How can a binder grip a surface where acidic, basic and oily side chains lie close together? Burying a charge costs energy unless it finds a partner, and nonpolar groups need a close fit. That is the problem posed here by the CRISPR-associated endoribonuclease Cas2 from Microvenator marinus, and the binder is a nanobody. All structures and outcomes below are predictions, with no affinity measurements behind them.

Target: MMRIGINRIIITYDICDDSRRTDIFECLKGFGEHIQYSVFCVELNEISMTRLQAKLAELIQHDEDQVLFFDLGPVQGRGSNAVTAIGKPFKAGTRRAFVL

Starting nanobody: QVQLQESGGGLVQAGGSLRLSCAASGSTSRINFMGWYRQAPGKEREQVAGINFLDDTSYADSVKGRFTISRDNDTVYLQMNSLKPEDTAVYYCAASRSGFARYASDYNYWGQGTQVTVSS

This is the structural model for those sequences.
């Protein structure tokens, strides 16, 4: 059995163009929970995270846009308790497969 | 603009195999999800299989264990094994800009279709 850790990661983005911002949002919808405006929570292993970062890098304008990745640590460890919420509760996202 | 071209359809005996291909061309950097649909005569189009750019896959219950979707860059394949007469249909490739595609309306681009006929 391959031992690949899954980390909880908060992704935030500040995209200058409306069309590119929609591209980022649409991409991230498949892989995590949209928890606030321009904020997603994903739970991915290192390989999947690297591939997601590469895809997002293709979508942004590097001298105008910013995407930040806050690695909270393993979901079965530090990442499980890294977020404290006031108001609406925090709901961690899960990777979505499409449903047939 | 994205263009999808299916190939690999044809006539096959029950129990046989076929491999469908769908090549995406054009502005493909925004394609995050691709899938296969099929439509038999007189029936509604139904989703068969899908795959995202992280290679997560999903299948309709009617094909699970017999069909395998896979991806190589902008080309998606559907390996169809243990084919049955009820698999006879036109198979369509579809692509979405969304990383999550659940319904036909979530797909932005559709191919022209390729006929698969499974004889008894």
């Amino acid at each position: 059995m391959m031992r690949i850790g899954i980390n909880r990661i908060i992704i935030t983005y500040d995209i200058c163009d409306d069309s590119r911002r929609t591209d980022i949002f649409e991409c991230l919808k498949g892989f995590g929970e949209h928890i606030q405006y321009s904020v997603f929570c994903v739970e991915l292993n290192e390989i999947s995270m690297t591939r997601l970062q590469a895809k997002l890098a293709e979508l942004i304008q590097h001298d105008e846009d910013q995407v930040l990745f806050f690695d909270l640590g393993p979901v079965q460890g530090r990442g499980s308790n890294a977020v404290t919420a006031i108001g609406k509760p925090f709901k961690a996202g899960t990777r979505r497969a499409f449903v047939l | 603009q994205v263009q999808l071209q299916e190939s690999g359809g044809g006539l096959v005996q029950a129990g046989g195999s076929l491999r469908l291909s769908c090549a995406a061309s054009g502005s493909t950097s925004r394609i995050n999800f691709m899938g296969w649909y099929r439509q038999a005569p007189g029936k509604e189009r139904e989703q068969v299989a899908g795959i995202n750019f992280l290679d997560d896959t999903s299948y309709a219950d009617s094909v699970k264990g017999r069909f395998t979707i896979s991806r190589d860059n902008d080309t998606v394949y559907l390996q169809m094994n243990s084919l049955k007469p009820e698999d006879t249909a036109v198979y369509y490739c579809a692509a979405s800009r969304s990383g999550f595609a659940r319904y036909a309306s979530d797909y932005n681009y559709w191919g022209q279709g390729t006929q698969v006929t499974v004889s008894s």

Numbering is sequential along each chain, without an antibody scheme. Every substitution is in the binder and is made on the baseline, the best design so far.

## Trial 1: CDR1

What does N32D do to a residue that rests against target C27 and hydrogen-bonds to target K55?

Prediction: It is expected to reduce affinity greatly, and the baseline stays. The binder can no longer be placed reliably. Despite the nearby lysine, a partly buried carboxylate may cost more than the neutral amide.

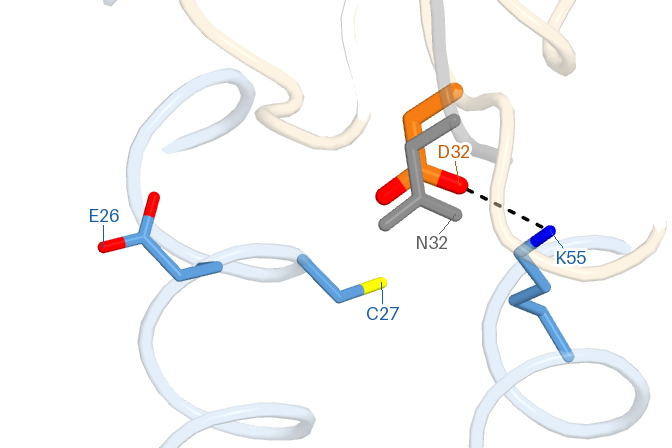
N32D beside target E26, C27 and K55, with the old side chain gray, the new one orange and target residues blue. Only one of the repeated predictions is pictured each time, with dashes for its possible hydrogen bonds; only those that persist from model to model count as bonds in the text.

## Trial 2: All three loops

S29 hydrogen-bonds through its backbone to target K55, while D56 and A104 have no lasting partners. What follows from S29I+D56R+A104P?

Prediction: Affinity is expected to stay about level, so none is kept. I29 retains the backbone bond and meets target E58, and P104 stays clear. R56 reaches target F98 but also nears target R95, so repulsion may offset the added packing.

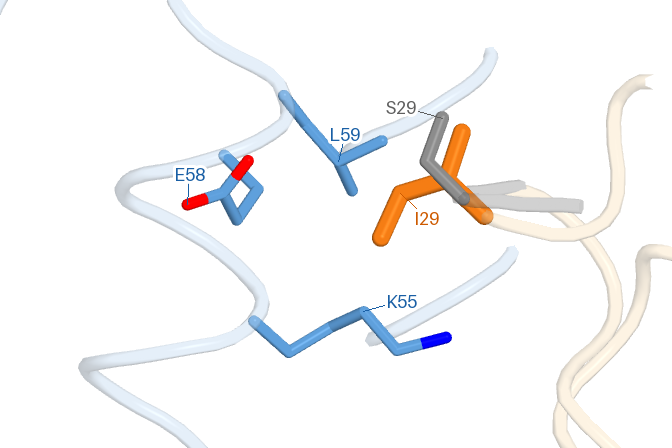
S29I with target K55, E58 and L59.

## Trial 3: CDR2 and CDR3

How does G50N+F100Y fare, given that G50 makes no steady contact and F100 lies against target A97?

Prediction: Little change in affinity is expected, and the baseline holds. N50 grazes target F98 and L100, while Y100 settles against target R96 and F98, apparently trading one set of contacts for a comparable one.

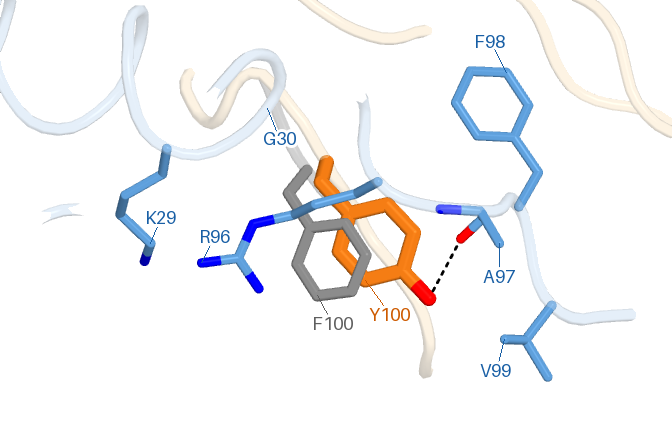
F100Y with target K29, G30 and R96 to V99.

## Trial 4: Two polar side chains

G50 has no regular partner, and S98 hydrogen-bonds to target E26. What comes of G50S+S98Q?

Prediction: The pair is expected to reduce affinity sharply and is dropped. No dependable binding arrangement emerges. The longer glutamine may miss serine's hydrogen bond, though G50S could also contribute.

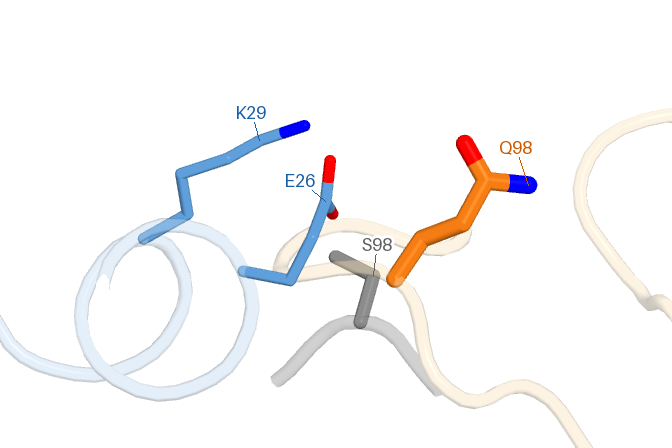
S98Q laid onto the baseline's pose, with target E26 and K29.

## Trial 5: Two leucines

What happens with F33L+G99L, where F33 touches target F98 and G99 shares a backbone hydrogen bond with target E26?

Prediction: These substitutions are expected to reduce affinity and are set aside. The binder's position becomes uncertain. Leucine may crowd the close backbone approach that glycine allows, or the ring at 33 may be missed.

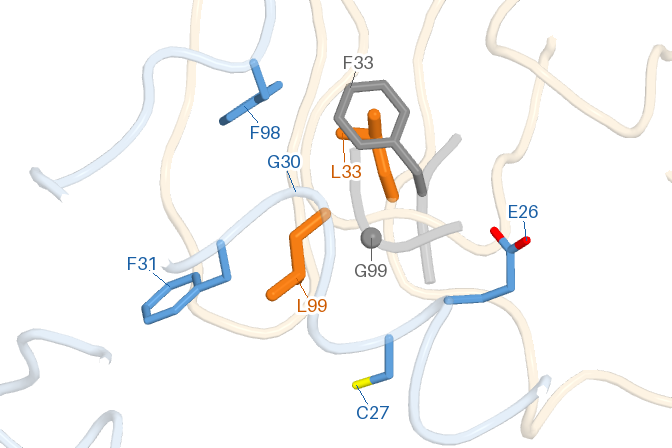
G99L and F33L with target E26, C27, G30, F31 and F98.

## Trial 6: Shifting charge

D56 has no steady contact, and S98 bonds to the acidic target E26. What is the effect of D56T+S98K?

Prediction: The baseline stays, because this pair is expected to reduce affinity. No trustworthy complex is obtained. Lysine might pair with target E26, but target K29 nearby could repel it, and the threonine's role is unresolved.

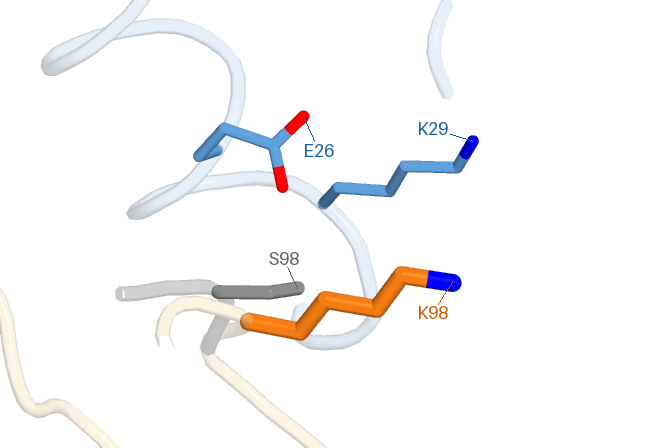
S98K with target E26 and K29.

## Trial 7: Position 98

What does S98Y do in place of the serine that hydrogen-bonds to target E26?

Prediction: It is expected to enhance affinity, and it enters the baseline. The ring lies against target E26 and K29. Binder G99 and F100 gain backbone hydrogen bonds with target K29, and binder R30 adds a salt bridge to target E26. Three contacts lapse: binder I31 with target K55, N52 with target F31, and L54 with target S48. Tyrosine probably covers the nonpolar stems of the two charged residues and helps seat CDR3 against the target loop.

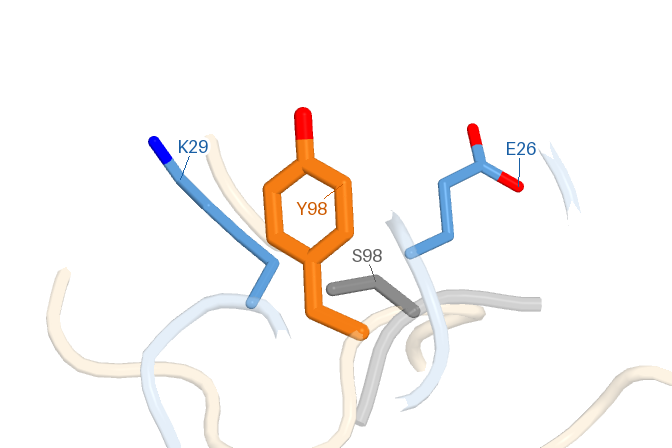
S98Y with target E26 and K29.

## Trial 8: CDR1 and CDR3

R30 forms salt bridges with target D23 and E26, whereas Y103 has no lasting contact. Where does R30Y+Y103F lead?

Prediction: It is expected to reduce affinity severely, and neither is retained. The model offers no reliable placement. Losing arginine's charge beside two helical acids is the likelier cause, though it is not tested alone.

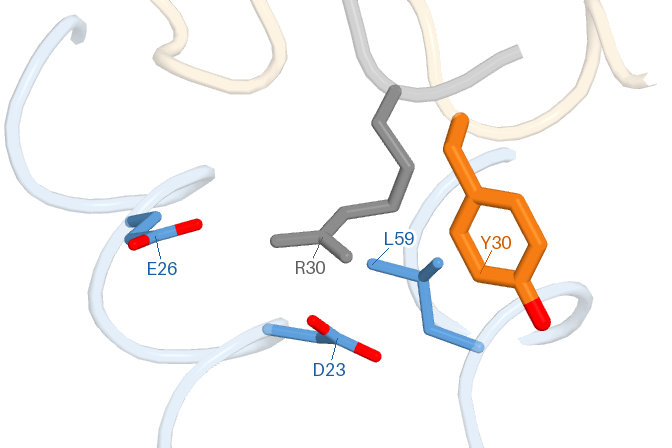
R30Y with target D23, E26 and L59.

## Trial 9: Three aromatics

D55 forms a salt bridge with target R51, and S58 touches target F98. F100 contacts target G30, F31 and A97, with a backbone bond to K29. What about D55Y+S58Y+F100W?

Prediction: Together they are expected to enhance affinity, and all three carry forward. Y55 lies against target R51, while Y58 has no steady partner. W100 keeps the backbone bond and covers target G30, F31 and R96. Binder L54 regains target S48, binder F53 loses a backbone bond to target R51, and binder R71 no longer sits near that like charge. Rings against arginines, or eased repulsion, may explain the gain, but no single substitution can take the credit.

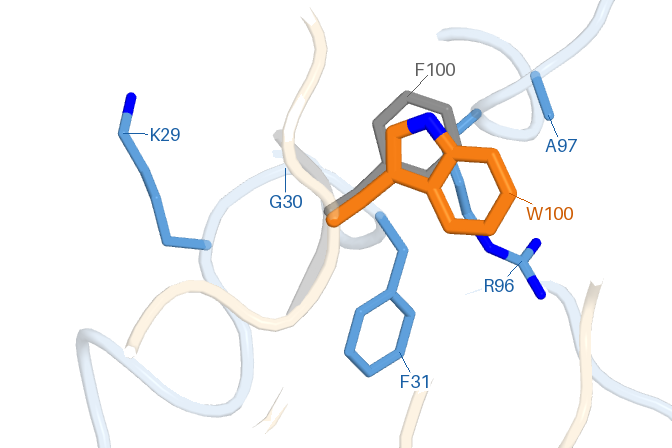
F100W with target K29, G30, F31, R96 and A97.

## Trial 10: The CDR2 tip

F53 nestles among target C27, F31, L52 and K55. L54 touches target F31, S48, R51 and L52, and Y55 meets target R51. How does F53I+L54F+Y55D fare?

Prediction: A large reduction in affinity is expected, leaving the baseline intact. The docking becomes unreliable. Since earlier baselines carry D55, the reshaped pair at 53 and 54 is the likelier cause, suggesting that this patch needs fit as well as oiliness.

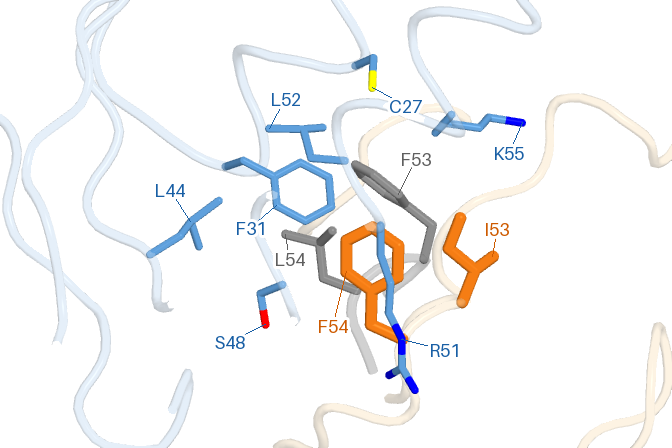
L54F and F53I with target C27, F31, L44, S48, R51, L52 and K55.

## Trial 11: One position per loop

R30 pairs with target D23 and E26, F53 fills the patch around target F31, and Y98 covers target E26 and K29. What does R30Y+F53S+Y98V do?

Prediction: It is expected to reduce affinity markedly and is discarded. No convincing complex forms in the model. A charge and two contacting rings disappear together, so their shares cannot be separated.

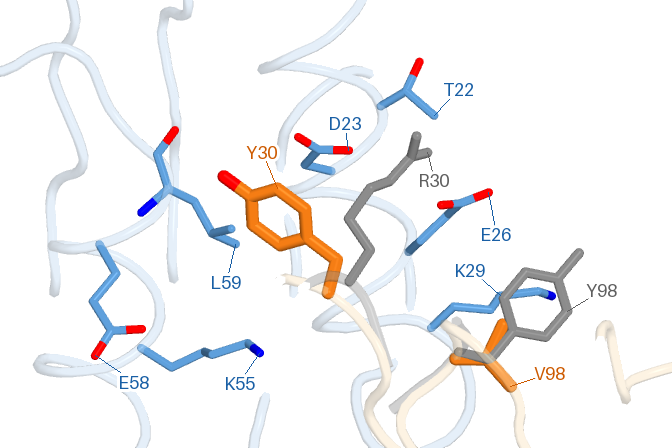
R30Y and Y98V laid onto the baseline's pose, with target residues including D23, E26 and K29.

## Trial 12: Two methionines

L54 sits against target F31, S48, R51 and L52, and G99 makes backbone bonds with target E26 and K29. What follows from L54M+G99M?

Prediction: The baseline remains, as the pair is expected to reduce affinity steeply. Where the binder sits is unclear. As with leucine, a side chain at 99 may obstruct backbone pairing, although neither replacement is tested alone.

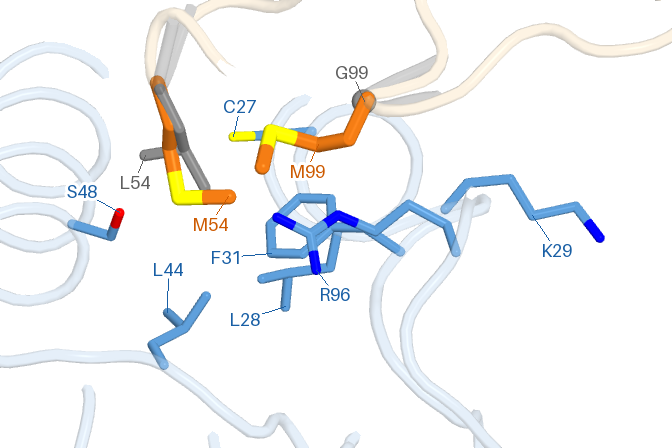
L54M and G99M laid onto the baseline's pose, with target residues including C27, K29, F31 and S48.

## Trial 13: Positions 54, 58 and 98

What comes of L54G+Y58R+Y98F, when L54 lies by target F31 and L52, Y58 has no steady partner, and Y98 rests on target E26 and K29?

Prediction: The trio is expected to reduce affinity substantially and is not kept. Its placement cannot be trusted. Glycine probably leaves a gap in the oily patch, so the result says little about tyrosine's hydroxyl at 98.

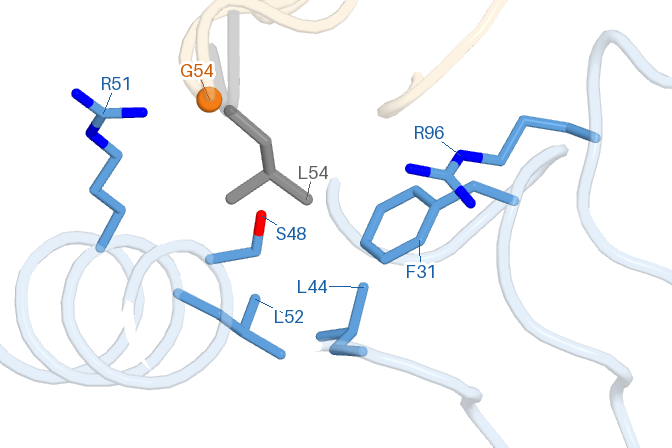
L54G laid onto the baseline's pose, with target F31, L44, S48, R51, L52 and R96.

## Trial 14: Position 100

W100 covers target G30, F31 and R96 and bonds through its backbone to target K29. What does W100F change?

Prediction: Affinity is expected to remain much the same, and W100 stays. Phenylalanine keeps those contacts, while binder D56 and Y58 pick up target F98 and R96, respectively. Either ring seems adequate, which suggests that the gain in trial 9 owes more to position 55 or 58.

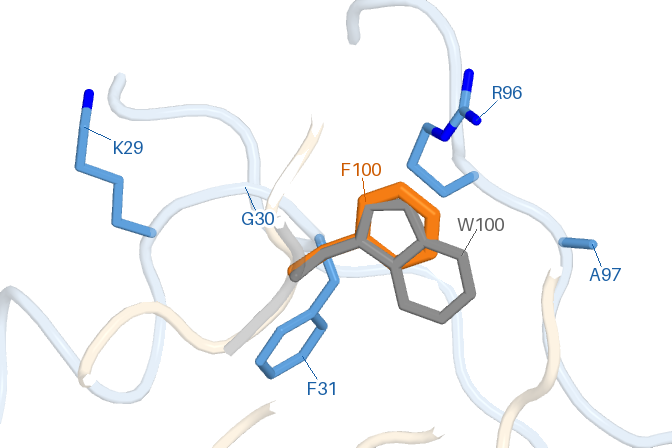
W100F with target K29, G30, F31, R96 and A97.

## Trial 15: Two charges

S29 has a backbone bond to target K55, and R102 has no steady contact. What results from S29R+R102E?

Prediction: This pair is expected to enhance affinity, and both join the baseline. R29 keeps the backbone bond, and E102 rests against target R96, forming a salt bridge. That new pairing is a plausible reason, though R29 may contribute too.

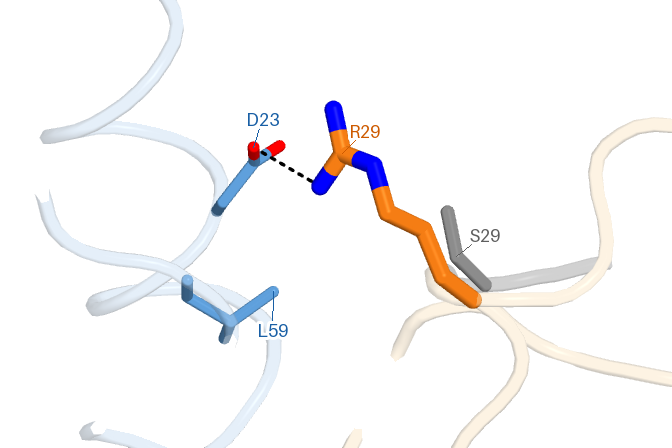
S29R with target D23 and L59.

## Trial 16: Positions 52 and 97

N52 now lacks a steady partner, while R97 forms a salt bridge with target E26. How does N52D+R97S fare?

Prediction: It is expected to reduce affinity greatly, so the baseline stands. S97 offers target E26 only a hydrogen bond, D52 brushes target F31, and binder Y55 loses target R51. Both the lost salt bridge and an acid beside an oily patch could be costly.

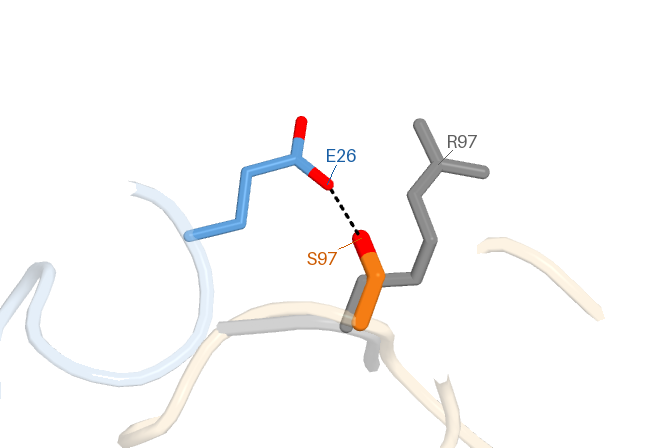
R97S with target E26.

## The resulting design

The best design comes from trial 15 and carries S29R+D55Y+S58Y+S98Y+F100W+R102E. Its predicted affinity is far better than the starting nanobody's, with moderate confidence in the modelled interface.

Final nanobody: QVQLQESGGGLVQAGGSLRLSCAASGSTRRINFMGWYRQAPGKEREQVAGINFLYDTYYADSVKGRFTISRDNDTVYLQMNSLKPEDTAVYYCAASRYGWAEYASDYNYWGQGTQVTVSS

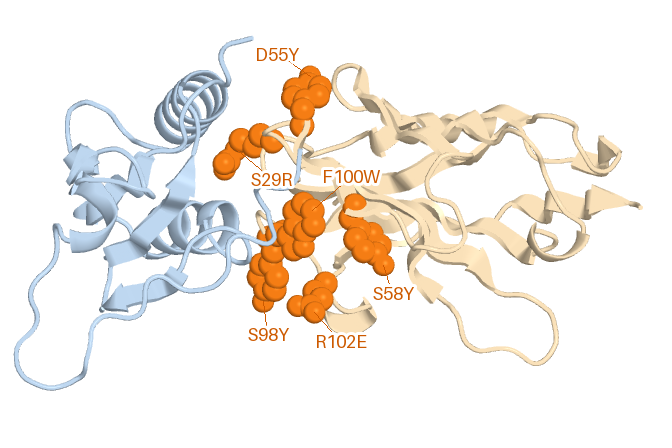
The final complex, with the target pale blue, the binder pale orange and side chains that differ from the start as orange spheres.

## What does this target want?

The predictions favor a closely fitted nonpolar core, with binder F53 and L54 against target F31 and L52, and neutral N32 beside target C27 and K55. They also favor tyrosine at 98 across target E26 and K29, glycine at 99 for backbone pairing, and either tryptophan or phenylalanine at 100.

Around this core, the favored design pairs binder R30 with target D23, binder R97 with target E26, and binder E102 with target R96, and lays Y55 against target R51.

The predictions argue against an acid at 32, bulk at 99, reshaping 53 and 54, or removing the arginines at 30 and 97. Only the first of these warnings rests on a lone substitution, so the others are less certain.